# Mutating an antibody against a bacterial response regulator

An arginine stands on a helix of the target, a bacterial response regulator, offering a positive charge amid hydrophobic side chains. The binder facing it is an antibody Fv. Every structure and binding verdict here comes from computation, not measurement.

Target: RMMDDSFNYSDQPLVLVVDDVPDNLELMSELLLDSYRVKVASTGINALRIAASDTPPDLILLDVMMPGMDGYEVCRALKQNPRTENIPVIFLT

Starting design: VH: QVQLQQSGAELVKPGASVKLSCKASGYESTFYLANWVRQRPEQGLEWIGWILNSNRSTQYNEKFKGKATLTTDTSSSTAYMQLSRLTSEDSAVYFCARTDVFAFTEYWGQGTLVTVSA VL: DIVMTQSPATLSVTPGDRVSLSCRASQSIRDYLHWYQQKSHESPRLLIKYASERASGIPSRFSGSGSGSDFTLSINSVEPEDVGVYYCQNFNFSLSTFGAGTKLELK

A model of the two together, with the target as the first chain:
Amino acid sequence: RMMDDSFNYSDQPLVLVVDDVPDNLELMSELLLDSYRVKVASTGINALRIAASDTPPDLILLDVMMPGMDGYEVCRALKQNPRTENIPVIFLT
Amino acid sequence: QVQLQQSGAELVKPGASVKLSCKASGYESTFYLANWVRQRPEQGLEWIGWILNSNRSTQYNEKFKGKATLTTDTSSSTAYMQLSRLTSEDSAVYFCARTDVFAFTEYWGQGTLVTVSA
Amino acid sequence: DIVMTQSPATLSVTPGDRVSLSCRASQSIRDYLHWYQQKSHESPRLLIKYASERASGIPSRFSGSGSGSDFTLSINSVEPEDVGVYYCQNFNFSLSTFGAGTKLELK
């Protein structure tokens, strides 16, 4: 009963959900976990840290209205960093 | 090598204002926070606020709202803090620190001593 | 506002000692906890970011642990140059709060 969990994990894409409202993060995670691995970030700057990490997301769902670094600034920063420029971004309105 | 050079010491009278500067060299990041921290004699660190260089948004410690005003000049990679209506309680060393938004790499300036004396 | 409480206020050590410095947040801050060292007459220096990740150039004798509201900075073999004040900081790229510091001294 040696479980090869890596076999199942490598098949699902990783989605990063970025929203400063905790209830929105929880809701989006619940909706996505059936088909995706999910990471969350409650600030734009933390989203950048995760996106540039050793385990980058395959897709970023990005709320626009956030304090400090808003979604437009986050997207601009992602596009200017070679490590993250090719990660697709979908804005949440 | 990244260096943050802060402006020189200030000796001012109560009621005056002072504008401190913090210039970064040796590193080009499009997105960083310029943080400011106060340390009064023989006391700990107090966070004042930060300014994001790309869009100039700010966050302040409530204690310093109305006292500190943060601005930046992105063309010269310089952050500024204006302290107004100074009292003897504002006598301290003021540090700037630059935090890169991607890697959380942080560099500190050498500090600027502000002395408020009647 | 979140309050950061550090203990002990002062810690007297002998070189070679293993020491632990405590930082407690008044509410959960996940892993948004950072540790700094400030030597006499110097600027603060980032040691540990996000509770457990050593900053670049920091010796391996420094380590951090914890999450939520209870955090520990450990020095597994204190060296004389480690004398100074250690601060914890809550910072998630919004508001920031420093603890009052723990003074590490030789004796």

Numbering runs sequentially along each chain. Binder residues are marked heavy or light, and all others belong to the target. Each trial mutates the template, the best design so far, which changes only where stated.

## Trial 1: Tyrosine in place of heavy Phe102

Problem: How does predicted affinity compare with the template's?

Solution: It is comparable. In CDR-H3, phenylalanine lies against Leu48, Ala52, Ala77 and Asn81. Tyrosine, with its added hydroxyl, keeps only Leu48 and Ala52, while gains and losses elsewhere may cancel.

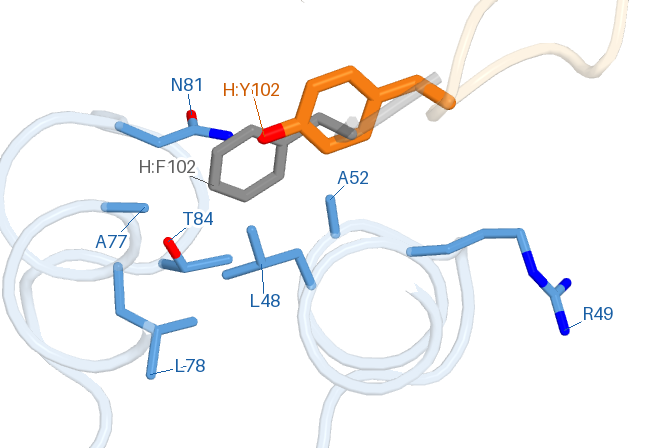
Tyrosine in place of heavy Phe102 near Leu48, Ala52 and Ala77, with the old side chain gray, the new orange and the target blue. Only one of the repeated predictions is pictured each time, with dashes for its possible hydrogen bonds; some don't hold up in repeat predictions, and the text doesn't count them.

## Trial 2: Tryptophan in place of heavy Phe31, serine in place of heavy Asn55

Problem: Is the binder predicted to attach better?

Solution: Yes, and this becomes the template. In CDR-H1, tryptophan keeps phenylalanine's contacts with Met69, Arg76, Ala77 and Gln80, reaches Glu73, and hydrogen-bonds to Gln80, as its ring NH allows. In CDR-H2, serine hydrogen-bonds to Glu73, which asparagine merely leans on. Either mutation could account for the gain.

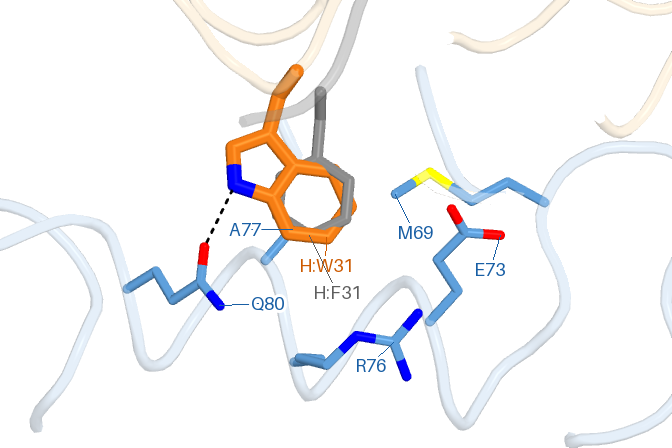
Tryptophan in place of heavy Phe31, with Met69, Arg76 and Gln80.

## Trial 3: Glycine in place of heavy Ser55, arginine in place of heavy Ser57

Problem: Does this pair affect modelled binding?

Solution: It seems to: binding weakens sharply, and no reliable pose emerges. The template's serines hydrogen-bond to Glu73 and the Gly68 backbone, respectively. Glycine lacks a hydroxyl, and arginine may be too long here.

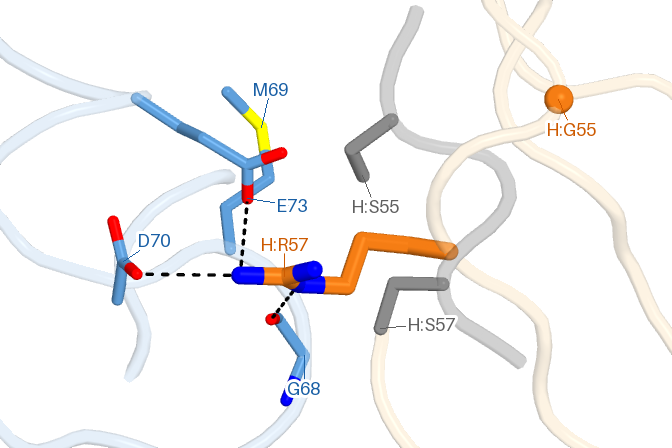
Glycine and arginine in place of heavy Ser55 and Ser57, near Gly68 and Glu73.

## Trial 4: Isoleucine in place of heavy Leu52, glutamate in place of light Arg30

Problem: What is the predicted effect on binding?

Solution: Neutral. Isoleucine, the same size as leucine, preserves the contact with Met69. Light Arg30 only grazes Val40 and glutamate has no lasting partner, so charge probably matters little there.

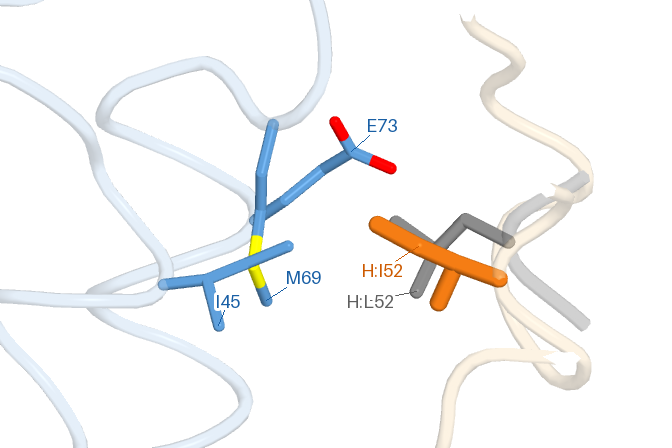
Isoleucine in place of heavy Leu52, beside Met69.

## Trial 5: Arginine in place of heavy Ser55, serine in place of light Tyr50

Problem: Where does expected affinity stand against the template's?

Solution: Far lower, with the binder's placement uncertain. Arginine could complement Glu73, but may not fit where serine bonds to it. In CDR-L2, light Tyr50 rests against Arg49 and hydrogen-bonds to it, and serine lacks that ring and reach.

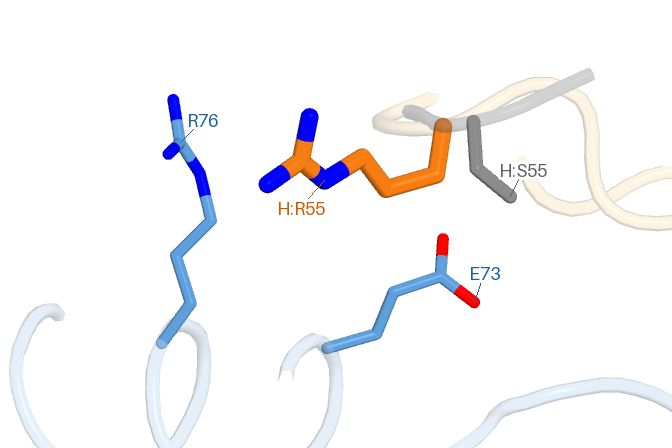
Arginine in place of heavy Ser55, near Glu73 and Arg76.

## Trial 6: Serine in place of heavy Thr30, valine in place of heavy Leu52

Problem: Should the modelled binder now attach better?

Solution: No, it is predicted to attach much less well. Heavy Thr30 only skims Gln80, so shortening the side chain against Met69 is the likelier cause. Without a dependable pose, that remains a guess.

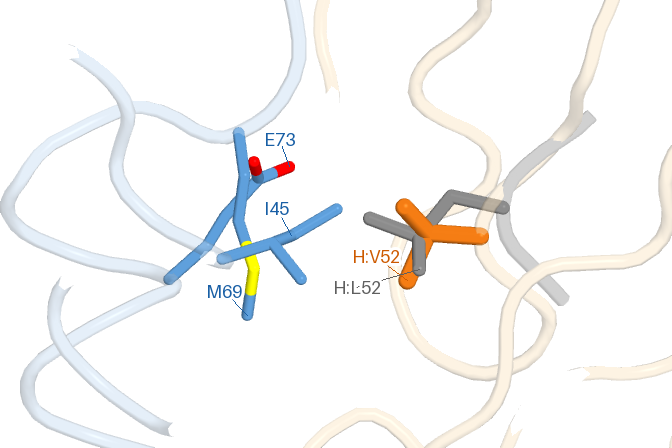
Valine in place of heavy Leu52, near Ile45 and Met69.

## Trial 7: Isoleucine in place of heavy Thr30, arginine in place of light Tyr50

Problem: Do these mutations alter predicted binding?

Solution: They appear to weaken it greatly, leaving no trustworthy pose. Arginine puts a positive charge where tyrosine meets Arg49, inviting repulsion. Isoleucine removes a hydroxyl near Gln80 and may share the blame.

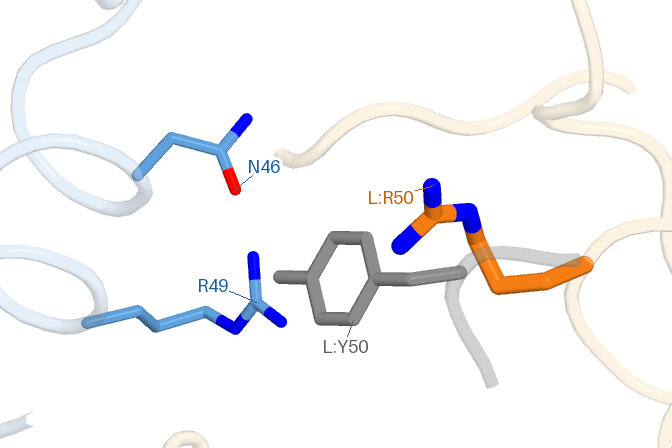
Arginine in place of light Tyr50, with Asn46 and Arg49.

## Trial 8: Serine in place of heavy Leu33, lysine in place of light Tyr50

Problem: What is the computed effect on binding?

Solution: Strongly negative, and the pose is unresolved. Serine gives up the hydrophobic bulk that heavy Leu33 sets against Ile45, while lysine swaps the ring beside Arg49 for a like charge. Either could hurt.

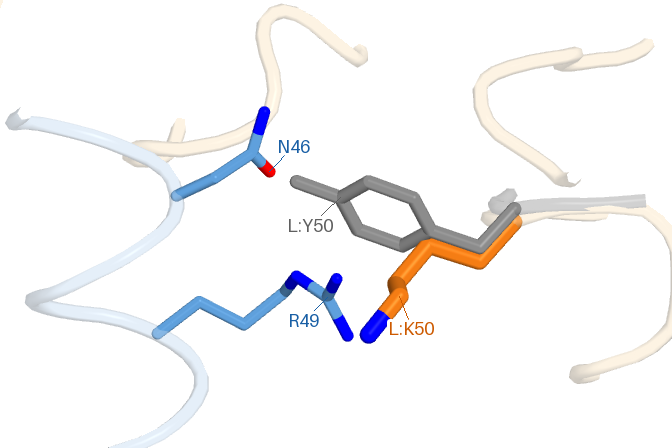
Lysine in place of light Tyr50 near Asn46 and Arg49, with the variant overlaid on the earlier pose.

## Trial 9: Tyrosine in place of heavy Ser57

Problem: How does this variant compare in modelled affinity?

Solution: It is roughly unchanged. Serine's hydrogen bond to the Gly68 backbone gives way to a ring lying on Pro67 and Gly68, apparently an even trade.

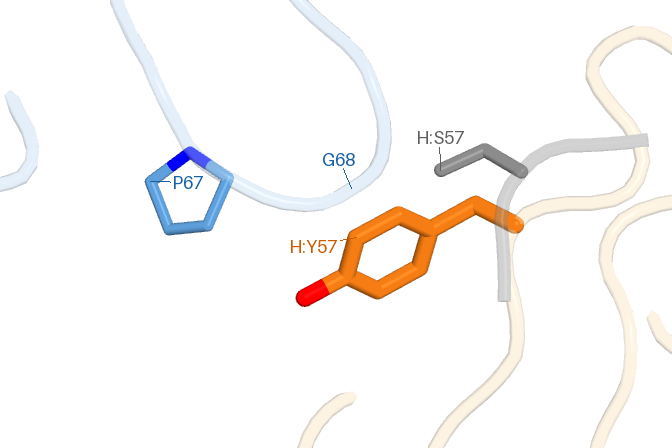
Tyrosine in place of heavy Ser57, with Pro67 and Gly68.

## Trial 10: Phenylalanine in place of heavy Trp31, valine in place of light Phe93

Problem: Is attachment expected to improve?

Solution: No, it is predicted to worsen, and the pose becomes doubtful. Phenylalanine cannot make tryptophan's hydrogen bond to Gln80. In CDR-L3, valine replaces a ring that touches Ile45 and Asn46. Their separate effects are unknown.

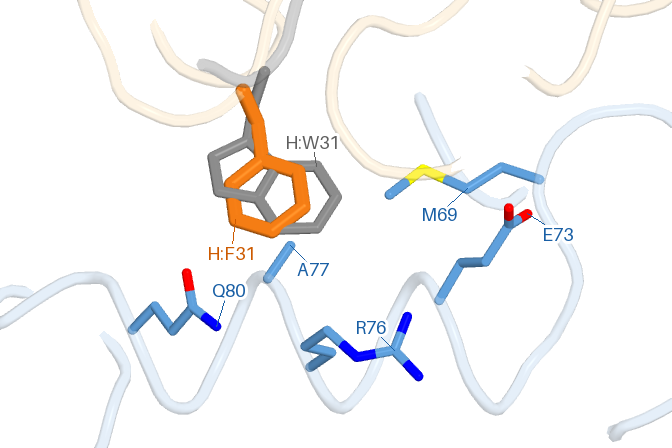
Phenylalanine in place of heavy Trp31, with Met69, Arg76 and Gln80.

## Trial 11: Glutamine in place of heavy Trp31, threonine in place of heavy Phe102

Problem: Does computed binding respond?

Solution: It seems to weaken severely, with no convincing pose. Smaller polar groups replace both the ring spanning Met69 to Gln80 and the ring against Leu48 and Ala77, probably sacrificing much buried surface.

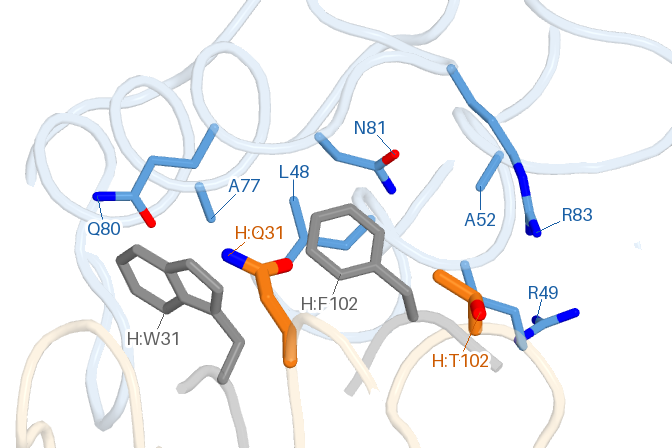
Glutamine and threonine in place of heavy Trp31 and Phe102, near Leu48, Ala77 and Gln80.

## Trial 12: Lysine in place of heavy Gln59, valine in place of light Arg30

Problem: How does predicted binding fare?

Solution: Unchanged. Heavy Gln59 only brushes Pro67 and Gly68, as light Arg30 does Val40. Neither replacement holds a contact, but there seems little to lose.

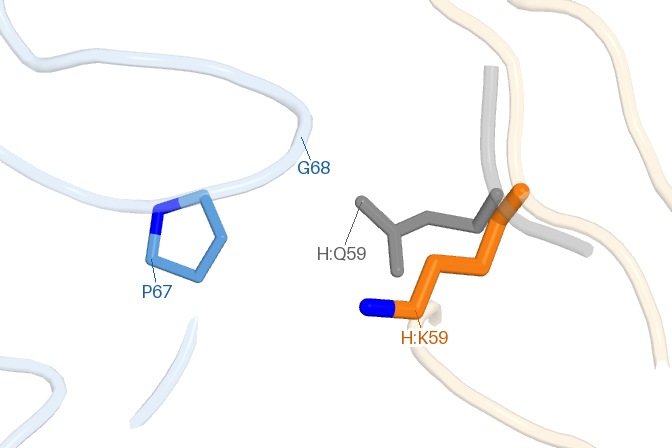
Lysine in place of heavy Gln59, near Pro67 and Gly68.

## Trial 13: Glycine in place of light Phe93

Problem: How does computed affinity compare with the template's?

Solution: It is far higher, making this the new template. The ring's packing on Ile45 and Asn46 disappears, glycine scarcely reaches Thr43 and Ile45, and light Tyr32 regains a hydrogen bond to Asn46. These contacts hardly explain so large a gain. Perhaps glycine's small size and flexible backbone let CDR-L3 settle better.

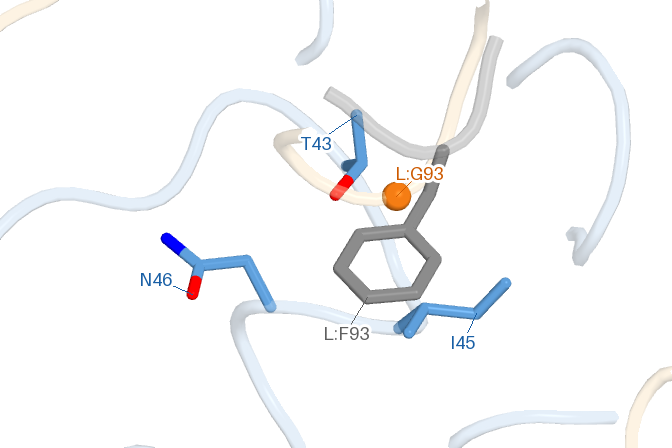
Glycine in place of light Phe93, with Thr43, Ile45 and Asn46.

## Trial 14: Tryptophan in place of heavy Phe102, leucine in place of light Ser94

Problem: Does the predicted complex hold together better?

Solution: Yes, and both mutations enter the template. Tryptophan retains phenylalanine's contacts and extends to Leu78 and Thr84. Leucine rests on Pro67, whereas serine only skirts Thr43. Light Asp31 and light Glu53 also gain salt bridges to Arg49. Broader hydrophobic packing plausibly helps, though neither mutation is tested alone.

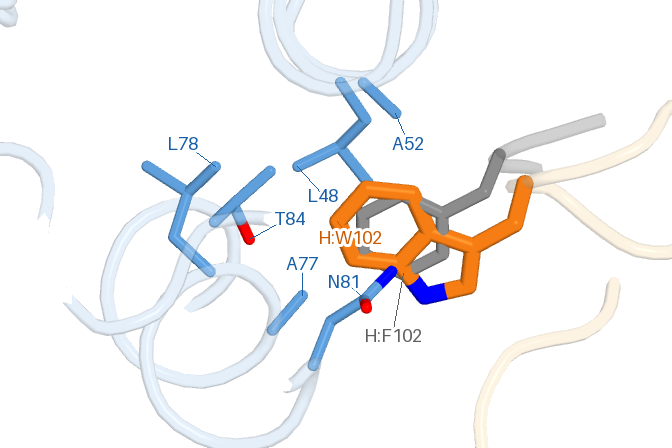
Tryptophan in place of heavy Phe102, with Leu48, Leu78 and Thr84.

## Trial 15: Glycine in place of heavy Ser57, asparagine in place of light Gly93

Problem: Is modelled binding affected?

Solution: It appears to weaken greatly. Glycine loses serine's hydrogen bond to Gly68. Asparagine, like the glycine it replaces, only grazes Thr43, and the backbone hydrogen bond from light Asn92 to Thr43 vanishes. New packing elsewhere apparently cannot compensate.

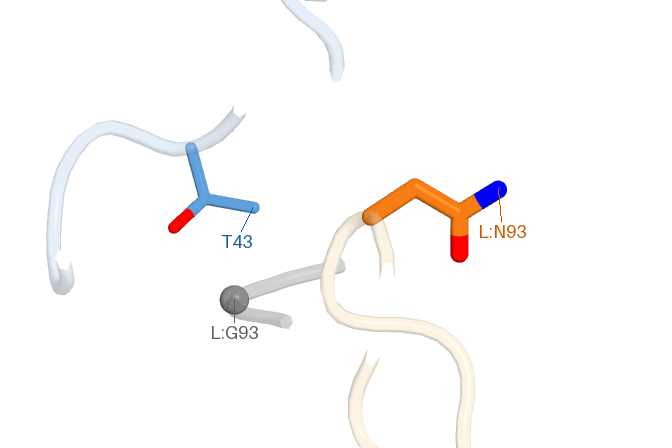
Asparagine in place of light Gly93 near Thr43, with the old binder overlaid on the new pose.

## Trial 16: Alanine in place of light Gly93, glycine in place of light Leu94

Problem: What is the expected effect on binding?

Solution: Strongly negative. Alanine gains packing on Ile45, but leucine's contact with Pro67 goes, as does the salt bridge from light Glu53 to Arg49. Moving the glycine along CDR-L3 may also reshape the loop.

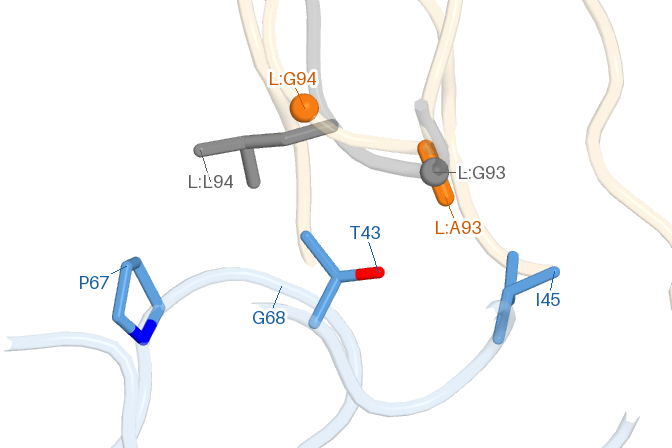
Alanine and glycine in place of light Gly93 and Leu94, with Ile45 and Pro67.

## Trial 17: Leucine in place of light Tyr32

Problem: How does predicted affinity compare?

Solution: It is about the same. In CDR-L1, tyrosine lies against Asn46, while leucine only brushes Asn46 and Arg49. Light Phe91 gains contact with Ile45, perhaps offsetting this and light Asn92's lost hydrogen bond to Thr43.

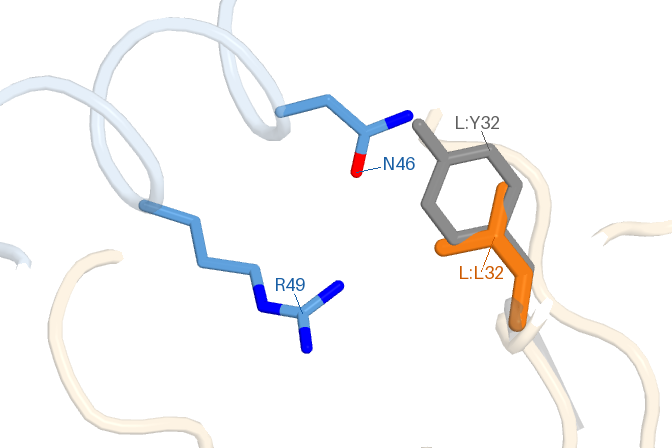
Leucine in place of light Tyr32, with Asn46 and Arg49.

## The resulting design

The best design comes from trial 14 and carries heavy Trp31, Ser55 and Trp102 with light Gly93 and Leu94. It is predicted to bind far better than the start, with a confidently modelled interface.

Final design: VH: QVQLQQSGAELVKPGASVKLSCKASGYESTWYLANWVRQRPEQGLEWIGWILNSSRSTQYNEKFKGKATLTTDTSSSTAYMQLSRLTSEDSAVYFCARTDVWAFTEYWGQGTLVTVSA VL: DIVMTQSPATLSVTPGDRVSLSCRASQSIRDYLHWYQQKSHESPRLLIKYASERASGIPSRFSGSGSGSDFTLSINSVEPEDVGVYYCQNFNGLLSTFGAGTKLELK

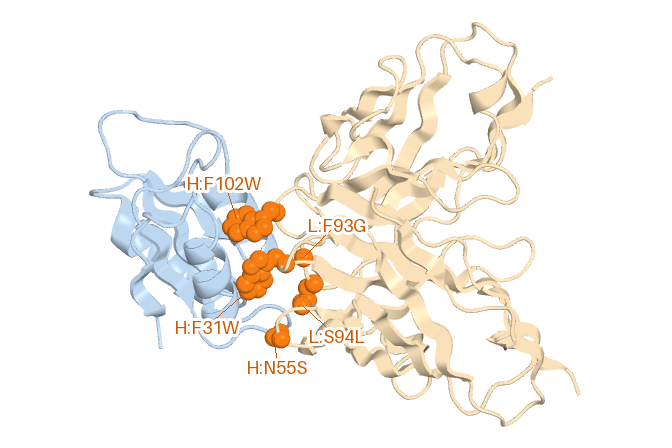
The final complex, with the target pale blue, the binder pale orange and side chains that differ from the start as orange spheres.

## What this target wants

The predictions favor large aromatics on the target's helices: heavy Trp31 across Arg76, Ala77 and Gln80, and heavy Trp102 between Leu48 and Leu78. Around them, they favor hydrophobic side chains, with heavy Leu33 and Val101 on Ile45, leucine or isoleucine at heavy 52 on Met69, and light Leu94 on Pro67.

On the polar side, they favor heavy Ser55 at Glu73, serine or tyrosine at heavy 57 by Gly68, and light Tyr50 on Arg49, accompanied by acidic light Asp31 and Glu53. Glycine at light 93 is the clearest single gain, while light 30, light 32 and heavy 59 tolerate the changes tried.

The predictions argue against positive charge facing Arg49, shrinking the hydrophobic anchors, glycine or arginine at heavy 55 or 57, and restoring a side chain at light 93. Most of these warnings rest on paired mutations, so blame for any one position is tentative.